# Covering One Face of a Cold-Shock Protein with a Nanobody

The surface at stake here is a mixed one: an exposed aromatic ring, a short helical turn of serines, a loop with both greasy and charged residues, and a second loop with a lysine at its tip. It belongs to a bacterial cold-shock protein, one of a family of small proteins known for binding single-stranded nucleic acid. The binder is a nanobody, which reaches the surface with three variable loops and part of its framework.

Every structure and outcome below is computed, not measured: the complexes are predicted and then judged at the interface. Whether any of these designs really binds is unknown.

The target's sequence: MPTGTVKWFDHAKGYGFIHPDDGSADLFAHFSSIVETTDARPLARDDHVQYEVGPGKKGPQANTISVIG

The starting nanobody: QVQLVESGGGLVQAGGSLRLSCAASGRTDSIKVIGWFRQAPGKERDIVAAINIEYSFAYYADSVKGRFTISRDNAKNTVYLQMNSLKPEDTAVYYCNAVTRESGGYGEDESWGQGTQVTVSS

The predicted pose of the binder on its target:
């Protein structure tokens, strides 16, 4: 499972970006792709996440996003 | 392809409760997430709560945790936001948002309702 760190997440816009642990390009992350978080809160900067990579309208995006630390 | 209608807003005293409804119509079988956002005067719109339908996972902004509950009825076409212990800071226009999955996995679409006003007096 790919893992990474939330680079930033804009709660007003409902999206942000993940910096993958493997050093690949930042991935778009939409609030609708969040399937689990710590304490049921939205994603935040520096959250450690696991996800799946899939195609999106604006390029590759993170799907099935779970906070792991 | 999805239409959303919010209702249930109004004027309420601090400490009171309101229940907002978001009724969805159209291609409702494609909805993956329904969420509530709010926009106070002079501020950016902000996420309040969302429910991921497939994973049955709900999450909340820190400012509303413990006071607001998002839920849906068994028909899965209406989502509710139960707002308890309301504060003047909760005054805003509340918008329902639906995110639908695109056929073929090429991204998501968002639909927005027109909004419902919630005013909490001190």
């Amino acid at each position: 499972m790919p893992t990474g760190t939330v680079k930033w997440f804009d709660h007003a816009k409902g999206y942000g970006f993940i910096h993958p642990d493997d050093g690949s390009a930042d991935l778009f992350a939409h609030f609708s792709s969040i399937v689990e978080t710590t304490d049921a809160r939205p994603l935040a900067r520096d959250d450690h996440v696991q996800y799946e990579v899939g195609p999106g309208k604006k390029g590759p995006q993170a799907n099935t996003i779970s906070v792991i630390g | 392809q999805v239409q959303l209608v919010e209702s249930g807003g109004g004027l309420v005293q601090a400490g009171g409760s309101l229940r907002l409804s978001c009724a969805a119509s159209g291609r409702t079988d494609s909805i993956k997430v329904i969420g509530w956002f709010r926009q106070a005067p002079g501020k950016e719109r902000d996420i309040v709560a969302a429910i991921n339908i497939e994973y049955s996972f709900a999450y909340y902004a820190d400012s509303v945790k413990g006071r607001f509950t998002i839920s849906r009825d068994n028909a899965k076409n209406t989502v509710y936001l139960q707002m308890n212990s309301l504060k003047p800071e909760d005054t805003a226009v509340y918008y329902c948002n639906a995110v639908t999955r695109e056929s073929g996995g090429y991204g998501e679409d968002e639909s927005w309702g027109q909004g419902t006003q919630v005013t909490v007096s001190s």

Residues are numbered sequentially along each chain. In the starting model, the binder's framework lines up along the target through backbone hydrogen bonds, Ile47 with the target's His11 and Tyr60 with its Ala40. The first loop sits over Phe31 and Ser32, the second runs along the stretch from Ile34 to Pro42, and the third reaches towards His30, Pro55, Lys57 and Gln61.

## The second loop and the tip of the third

The first mutant carries A50I/F57M, both in the second loop. In terms of binding the target, it is presumably on par with the starting design, which stays the current lead. Residue 50 rests against the target's Phe31 as alanine and as isoleucine. At 57, phenylalanine covers Val35, Glu36 and Thr37, while methionine covers Ile34, Val35 and Glu36. One greasy side chain replaces another at each site, which may be why so little changes.

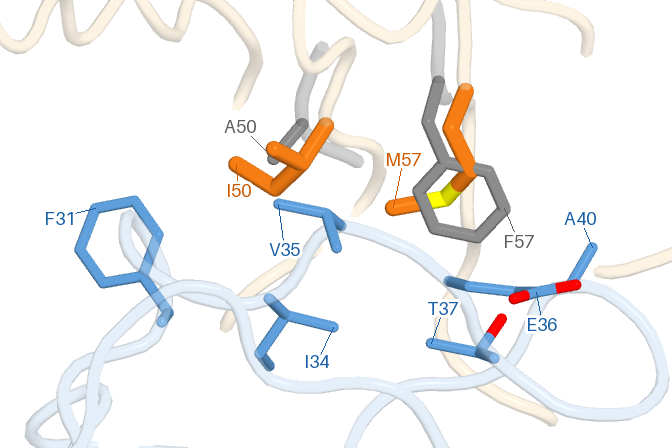
Close-up of A50I/F57M, with the old side chains in gray, the new ones in orange and target residues including Phe31, Val35 and Glu36 in blue. In every panel, a dashed line is a polar contact in that particular model; only those that persist from model to model count as bonds in the text.

The next mutant pairs Y59F, at the end of the second loop, with G107L in the third. Binding to the target is predicted to improve, tentatively but plainly, and both substitutions are carried forward. Tyr59 hydrogen-bonds to the backbone of the target's Phe31 and lies against Ile34, Ala40, Arg41 and Pro42. Phe59 gives up that bond, keeps those neighbors and adds contact with Phe31 itself. Leu107 only grazes Lys57. A less polar ring may suit this greasy patch better, though the pair doesn't show which substitution matters.

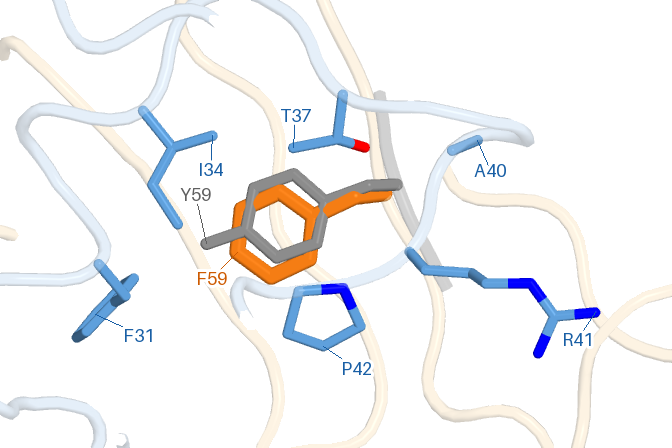
Close-up of Y59F beside the target's Phe31, Ile34, Arg41 and Pro42.

## The first loop, over Phe31 and Ser32

V33A/Y106N joins a first-loop substitution to one in the third loop. For binding to the target, the pair is predicted to be beneficial, by a plain margin, and it joins the current lead. Val33 touches the target's Phe31 and Ser32; the smaller Ala33 keeps only Ser32. Tyr106 merely skims Pro55, whereas Asn106 rests against it. One contact shrinks as another grows, and the two effects can't be separated here.

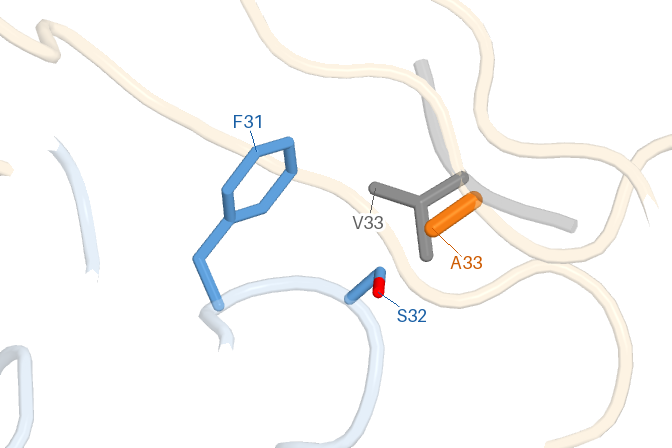
Close-up of V33A near the target's Phe31 and Ser32.

A33M/F59V changes the first loop and the end of the second. It would seem, from the prediction, that the pair leaves affinity for the target much lower, so the lead stands. Before the change, Ala33 sits on Ser32 and Phe59 spans Phe31, Ile34, Ala40, Arg41 and Pro42. Afterwards the model doesn't settle on a reliable placement, so no new contacts can be read. Valine is smaller than phenylalanine and has no ring, which may cost coverage, but the larger Met33 could equally be to blame.

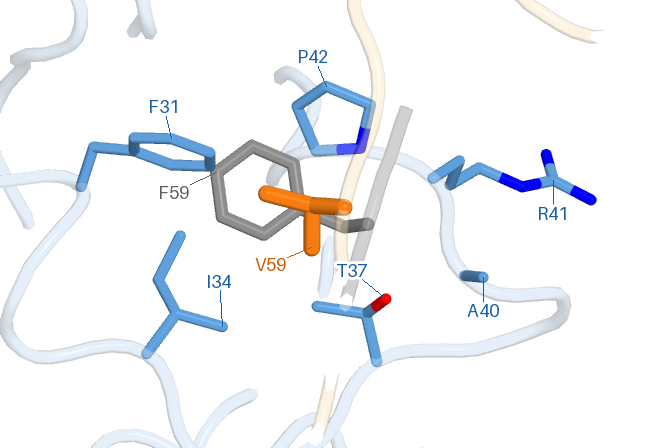
Close-up of F59V, with the target's Phe31, Ile34, Arg41 and Pro42 among the residues drawn.

## Position 59, beside Phe31 and Pro42

F59Y/L107P restores the original tyrosine and puts proline in the third loop. In this variant, the binder's predicted hold on the target is much weaker, and the lead is kept. Tyr59 regains its hydrogen bond to the backbone of Phe31 but loses its packing against that residue. Leu107 lies on the target's Gly56 and Lys57; Pro107 moves to Tyr15, Phe28 and His30. Nearby, Asn106 trades Pro55 for Lys57, and Glu108 loses a backbone hydrogen bond to Lys57. The third loop has clearly rearranged, but the contacts don't say why the result is so poor.

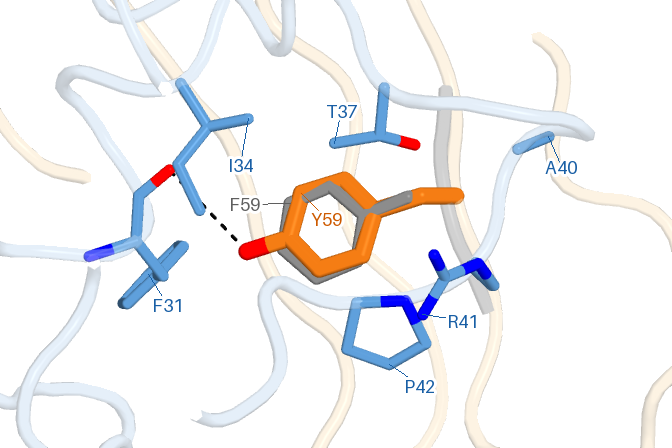
Close-up of F59Y in the mutant that also carries L107P, near the target's Phe31, Ile34 and Pro42.

F59Y on its own isolates the ring's hydroxyl. Carrying it, the binder is predicted to bind worse than the current lead, which remains in place. The hydrogen bond to the backbone of Phe31 returns, contact with the Phe31 side chain goes, and Ile34, Ala40, Arg41 and Pro42 stay covered. The likely reading is that burying a polar hydroxyl here costs more than its one bond repays. The drop is smaller than with L107P alongside, so the proline probably does harm of its own.

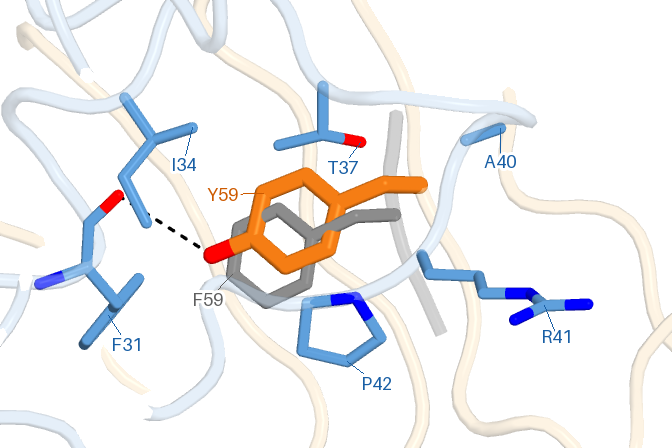
Close-up of F59Y alone, with the target's Phe31, Ile34, Arg41 and Pro42.

F59Y/V99H keeps that tyrosine and adds histidine in the third loop. In terms of binding the target, the pair presumably makes the binder far inferior to the lead, which doesn't change. This time Tyr59 doesn't form the bond to Phe31. Val99 touches Ser32; His99 touches both His30 and Ser32. Elsewhere, Asp109 loses its salt bridge with Lys57 and Glu110 its hydrogen bond to His30. Since F59Y alone does less damage, the more polar His99 probably adds to it.

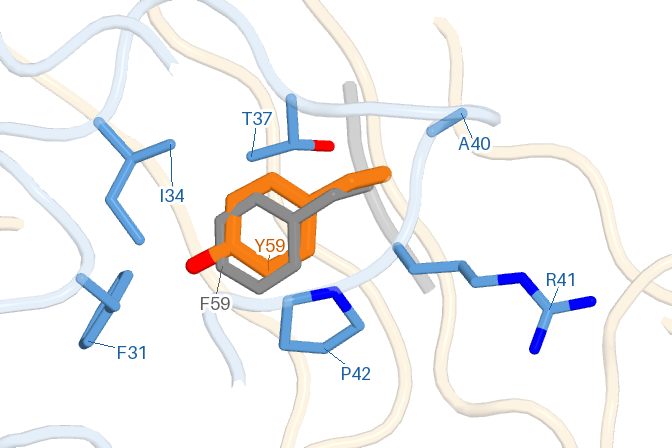
Close-up of F59Y in the mutant that also carries V99H, near the target's Phe31, Ile34 and Pro42.

## The rim of the second loop and the acids of the third

A58P/E108D touches the rim of the second loop and an acid in the third. Binding to the target is predicted to be reduced, tentatively but plainly, and neither substitution is kept. Residue 58 only skims the target's Ala40, as alanine or as proline. Glu108 bonds to Lys57 through its backbone, while Asp108 forms a hydrogen bond with Gln61 instead. Asp keeps the negative charge on a shorter side chain, but the contacts don't settle which substitution does the harm.

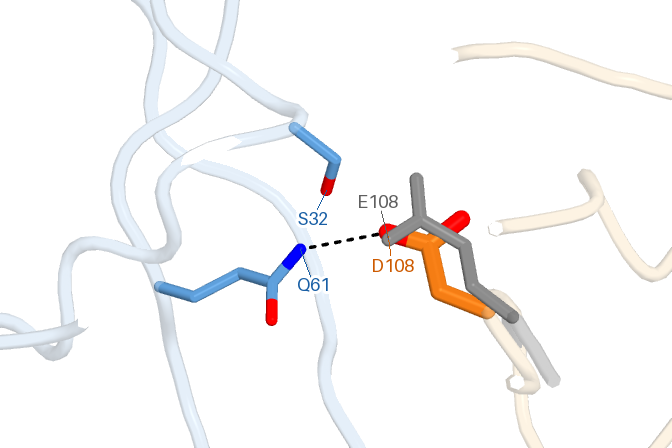
Close-up of E108D near the target's Ser32 and Gln61.

K32R/F57A reaches from the first loop to the middle of the second. For binding to the target, the pair is predicted to be harmful, and strongly so; the lead stays. Lys32 rests on Ser32 and hydrogen-bonds to Ser33, whereas Arg32 just brushes both. Phe57 covers Ile34, Val35, Glu36 and Thr37, and Ala57 reaches only Val35. The lost bulk at 57 is a plausible cause, though K32R may contribute.

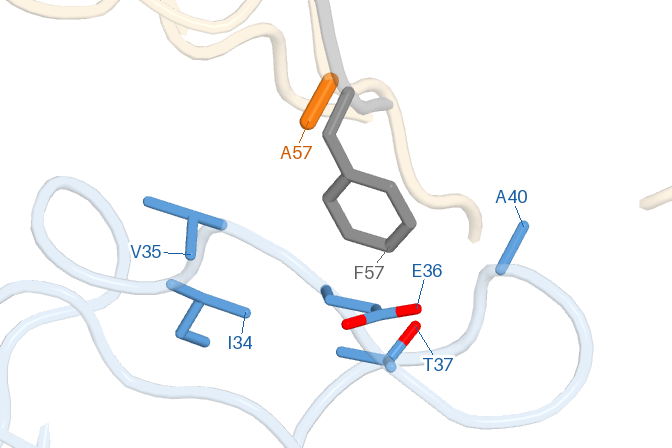
Close-up of F57A, with the target's Ile34, Val35, Glu36 and Thr37.

F57Y adds just a hydroxyl to the same ring. It would seem, by the prediction, that it leaves affinity for the target lower, and the lead is unchanged. Tyr57 keeps Val35, Glu36 and Thr37, loses Ile34, and gains two hydrogen bonds to Thr37, one to its backbone. The extra bonds evidently don't pay for the change, perhaps because the added polarity suits this contact poorly. The binder's Glu44 also ends up near the target's Asp10, a pairing of like charges.

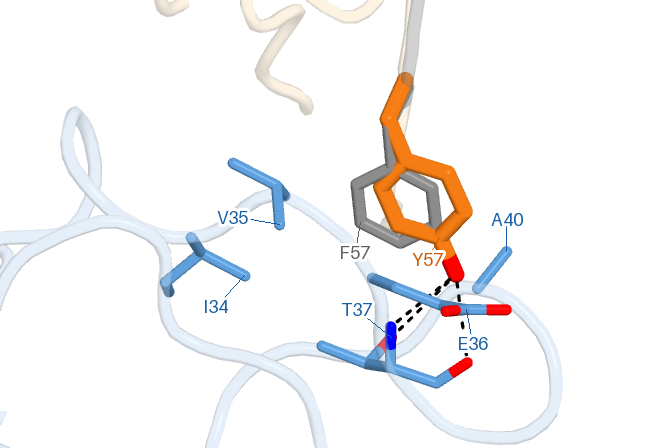
Close-up of F57Y alone, with the target's Ile34, Val35, Glu36 and Thr37.

F57Y/E110N combines that tyrosine with the loss of an acid in the third loop. In this variant, the binder's hold on the target is predicted to be weaker, and the lead is retained. Tyr57 again bonds twice to Thr37 but touches only Val35 and Glu36. Glu110 hydrogen-bonds to His30; the uncharged Asn110 merely grazes it. Because F57Y alone is already unfavorable, the part played by E110N stays unclear.

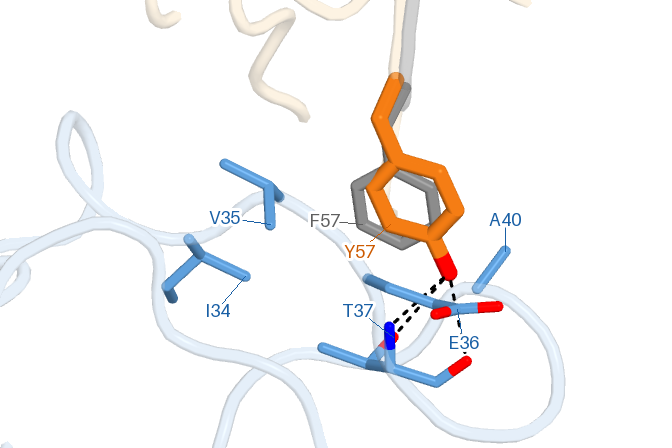
Close-up of F57Y in the mutant that also carries E110N, near the target's Val35, Glu36 and Thr37.

## The first loop and its neighbors

K32V/S56N changes the first loop and a second-loop residue that has no steady contact with the target in either form. Carrying the pair, the binder is predicted to bind better than the current lead, by a plain margin, and both substitutions are carried forward. Lys32 gives up its packing on Ser32 and its hydrogen bond to Ser33, and Val32 hardly reaches the target. Removing a positive charge that found no acidic partner may help, but S56N could share the credit.

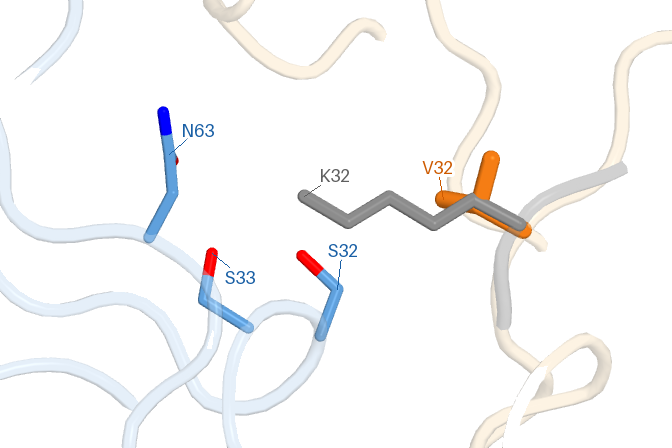
Close-up of K32V near the target's Ser32, Ser33 and Asn63.

A33L tests bulk in the first loop by itself. In terms of binding the target, it presumably makes the binder far inferior to the lead, which still carries Ala33. Ala33 touches only Ser32, while Leu33 reaches both Phe31 and Ser32. More contact comes with a much poorer outcome, so a likely explanation is that the larger side chain doesn't fit without strain. Tyr55 also loses its contact with Thr64.

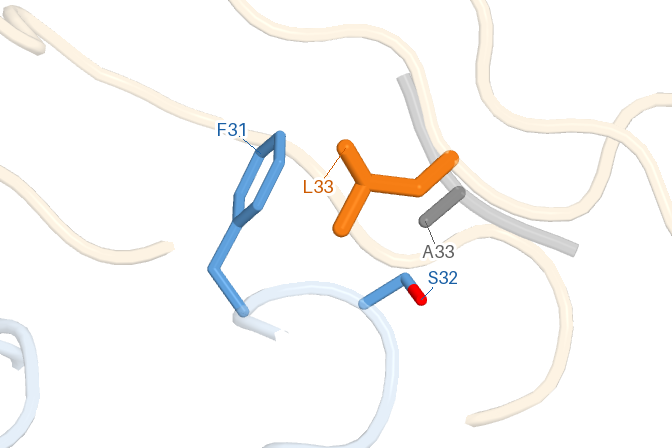
Close-up of A33L near the target's Phe31 and Ser32.

A58W places a very large aromatic residue on the rim of the second loop. Binding to the target is predicted to be reduced, tentatively but by a large margin, and Ala58 stays. Alanine and tryptophan alike barely reach Ala40, and Asn52 even gains a hydrogen bond to the backbone of Ile34. The contacts don't explain the loss; the sheer size of tryptophan is a reasonable suspect.

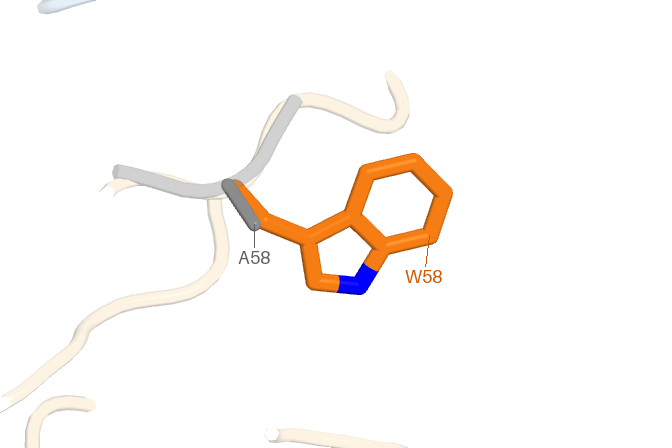
Close-up of A58W, where no target residue lies close enough to be drawn.

A33F/N106H enlarges one residue in the first loop and one in the third. For binding to the target, the pair is predicted to be harmful, again by a large margin, and the lead holds. In the lead, Ala33 rests on Ser32 and Asn106 on Pro55. The mutant has no dependable predicted placement, so its contacts can't be compared. Bulk at 33 is a likely contributor, as A33L suggests, but N106H isn't tested separately.

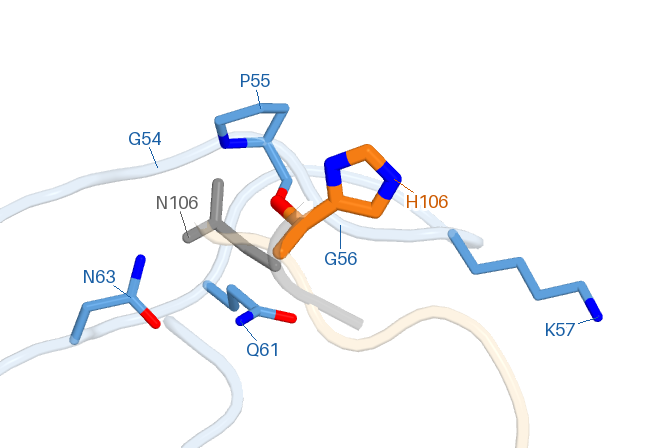
Close-up of N106H, with the target's Pro55, Gly56, Lys57 and Gln61 among the residues drawn.

## The third loop and the outer edge of the second

G104N gives the third loop a polar side chain where it had none. It would seem, as predicted, that this leaves affinity for the target higher, by a plain margin, and the substitution is carried forward. Gly104 has no steady contact with the target, and Asn104 only skims Pro55. So slight a touch doesn't account for the gain, and its cause stays open.

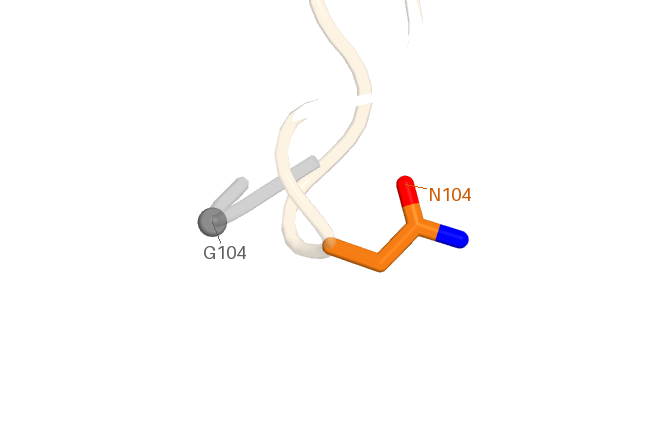
Close-up of G104N, with the old binder laid onto the new pose and no target residue close enough to be drawn.

F57V/N106S trims a residue in each of two loops. In this variant, the binder's hold on the target is predicted to be much weaker, and the lead keeps Phe57 and Asn106. Phe57 covers the run from Ile34 to Thr37, but Val57 touches only Val35. Asn106 hydrogen-bonds to the backbone of Lys57 and rests against it, while Ser106 scarcely reaches it. Both side chains are smaller and both lose contact, so the blame can't be divided.

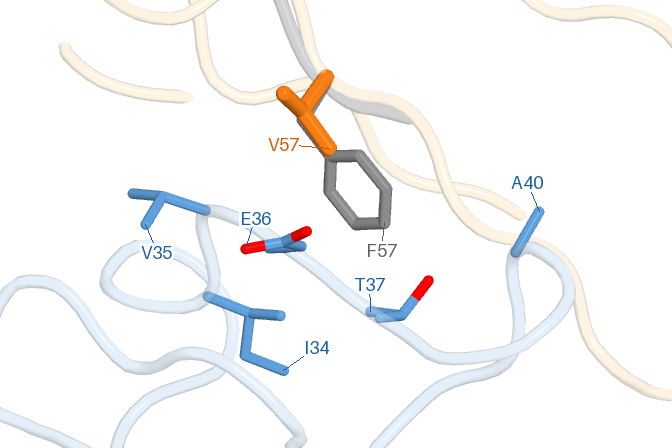
Close-up of F57V, with the target's Ile34, Val35, Glu36 and Thr37.

Y55N/E102V pairs the outer edge of the second loop with a third-loop residue that has no steady contact before or after. Carrying it, the binder is predicted to bind worse than the current lead, and neither substitution is kept. Tyr55 lies against Val35 and Thr64. Asn55 replaces that with a hydrogen bond to the backbone of Val35. Losing the aromatic ring is the likelier cause, though E102V can't be excluded.

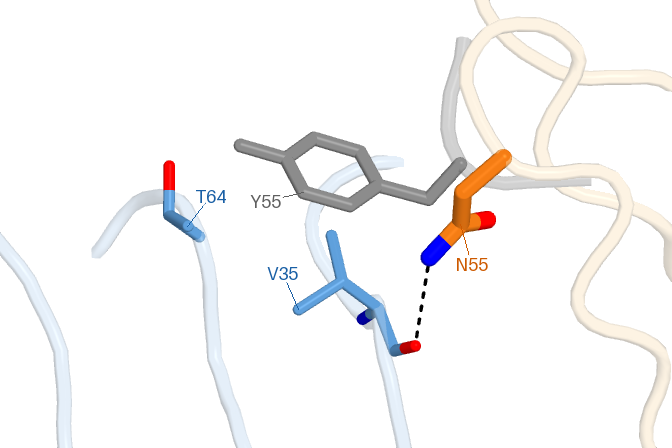
Close-up of Y55N near the target's Val35 and Thr64.

## What this target wants from a binder

The best design overall is therefore the lead carrying K32V/V33A/S56N/Y59F/G104N/Y106N/G107L, predicted to be far better than the starting nanobody.

The final nanobody: QVQLVESGGGLVQAGGSLRLSCAASGRTDSIVAIGWFRQAPGKERDIVAAINIEYNFAFYADSVKGRFTISRDNAKNTVYLQMNSLKPEDTAVYYCNAVTRESNGNLEDESWGQGTQVTVSS

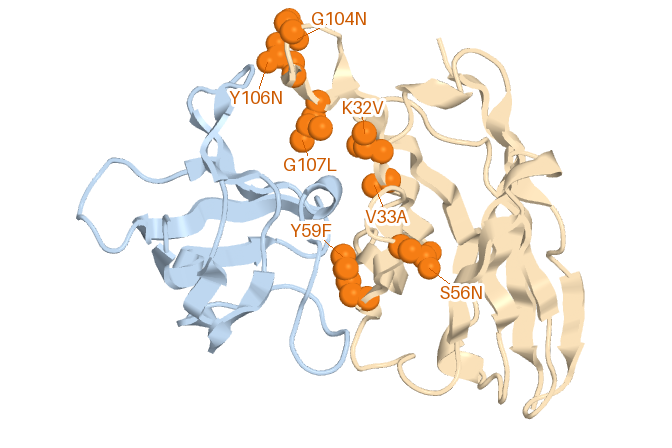
The whole final complex, with the target in pale blue, the binder in pale orange and the side chains that differ from the start as orange spheres.

The predictions favor a greasy second loop lying along the target from Phe31 to Pro42. Position 59 wants phenylalanine: restoring tyrosine alone is unfavorable, despite its hydrogen bond. Position 57 also favors a large, nonpolar side chain. Tyrosine alone weakens it, and alanine and valine do badly in pairs, while methionine is tolerated alongside A50I. Tyr55 seems worth keeping, with less certainty.

At position 33, small is safest. Leucine alone is strongly unfavorable, and methionine and phenylalanine both appear in failing pairs. Position 58 should avoid tryptophan. An uncharged valine at 32 looks promising, but it was tried only together with S56N.

In the third loop, asparagine at 104 is favored on its own evidence, though its contacts don't say why. Asn106 and Leu107 belong to successful pairs, so their separate worth is less sure. In the final model, Asn106 holds Lys57, as does Glu108 through a salt bridge, while Asp109 hydrogen-bonds to His30. Acids facing that lysine and histidine make chemical sense here.

The broader lesson is that more contacts don't guarantee a better prediction. On this surface, a hydroxyl that gains a bond or a larger side chain that gains a neighbor can still leave the design worse off.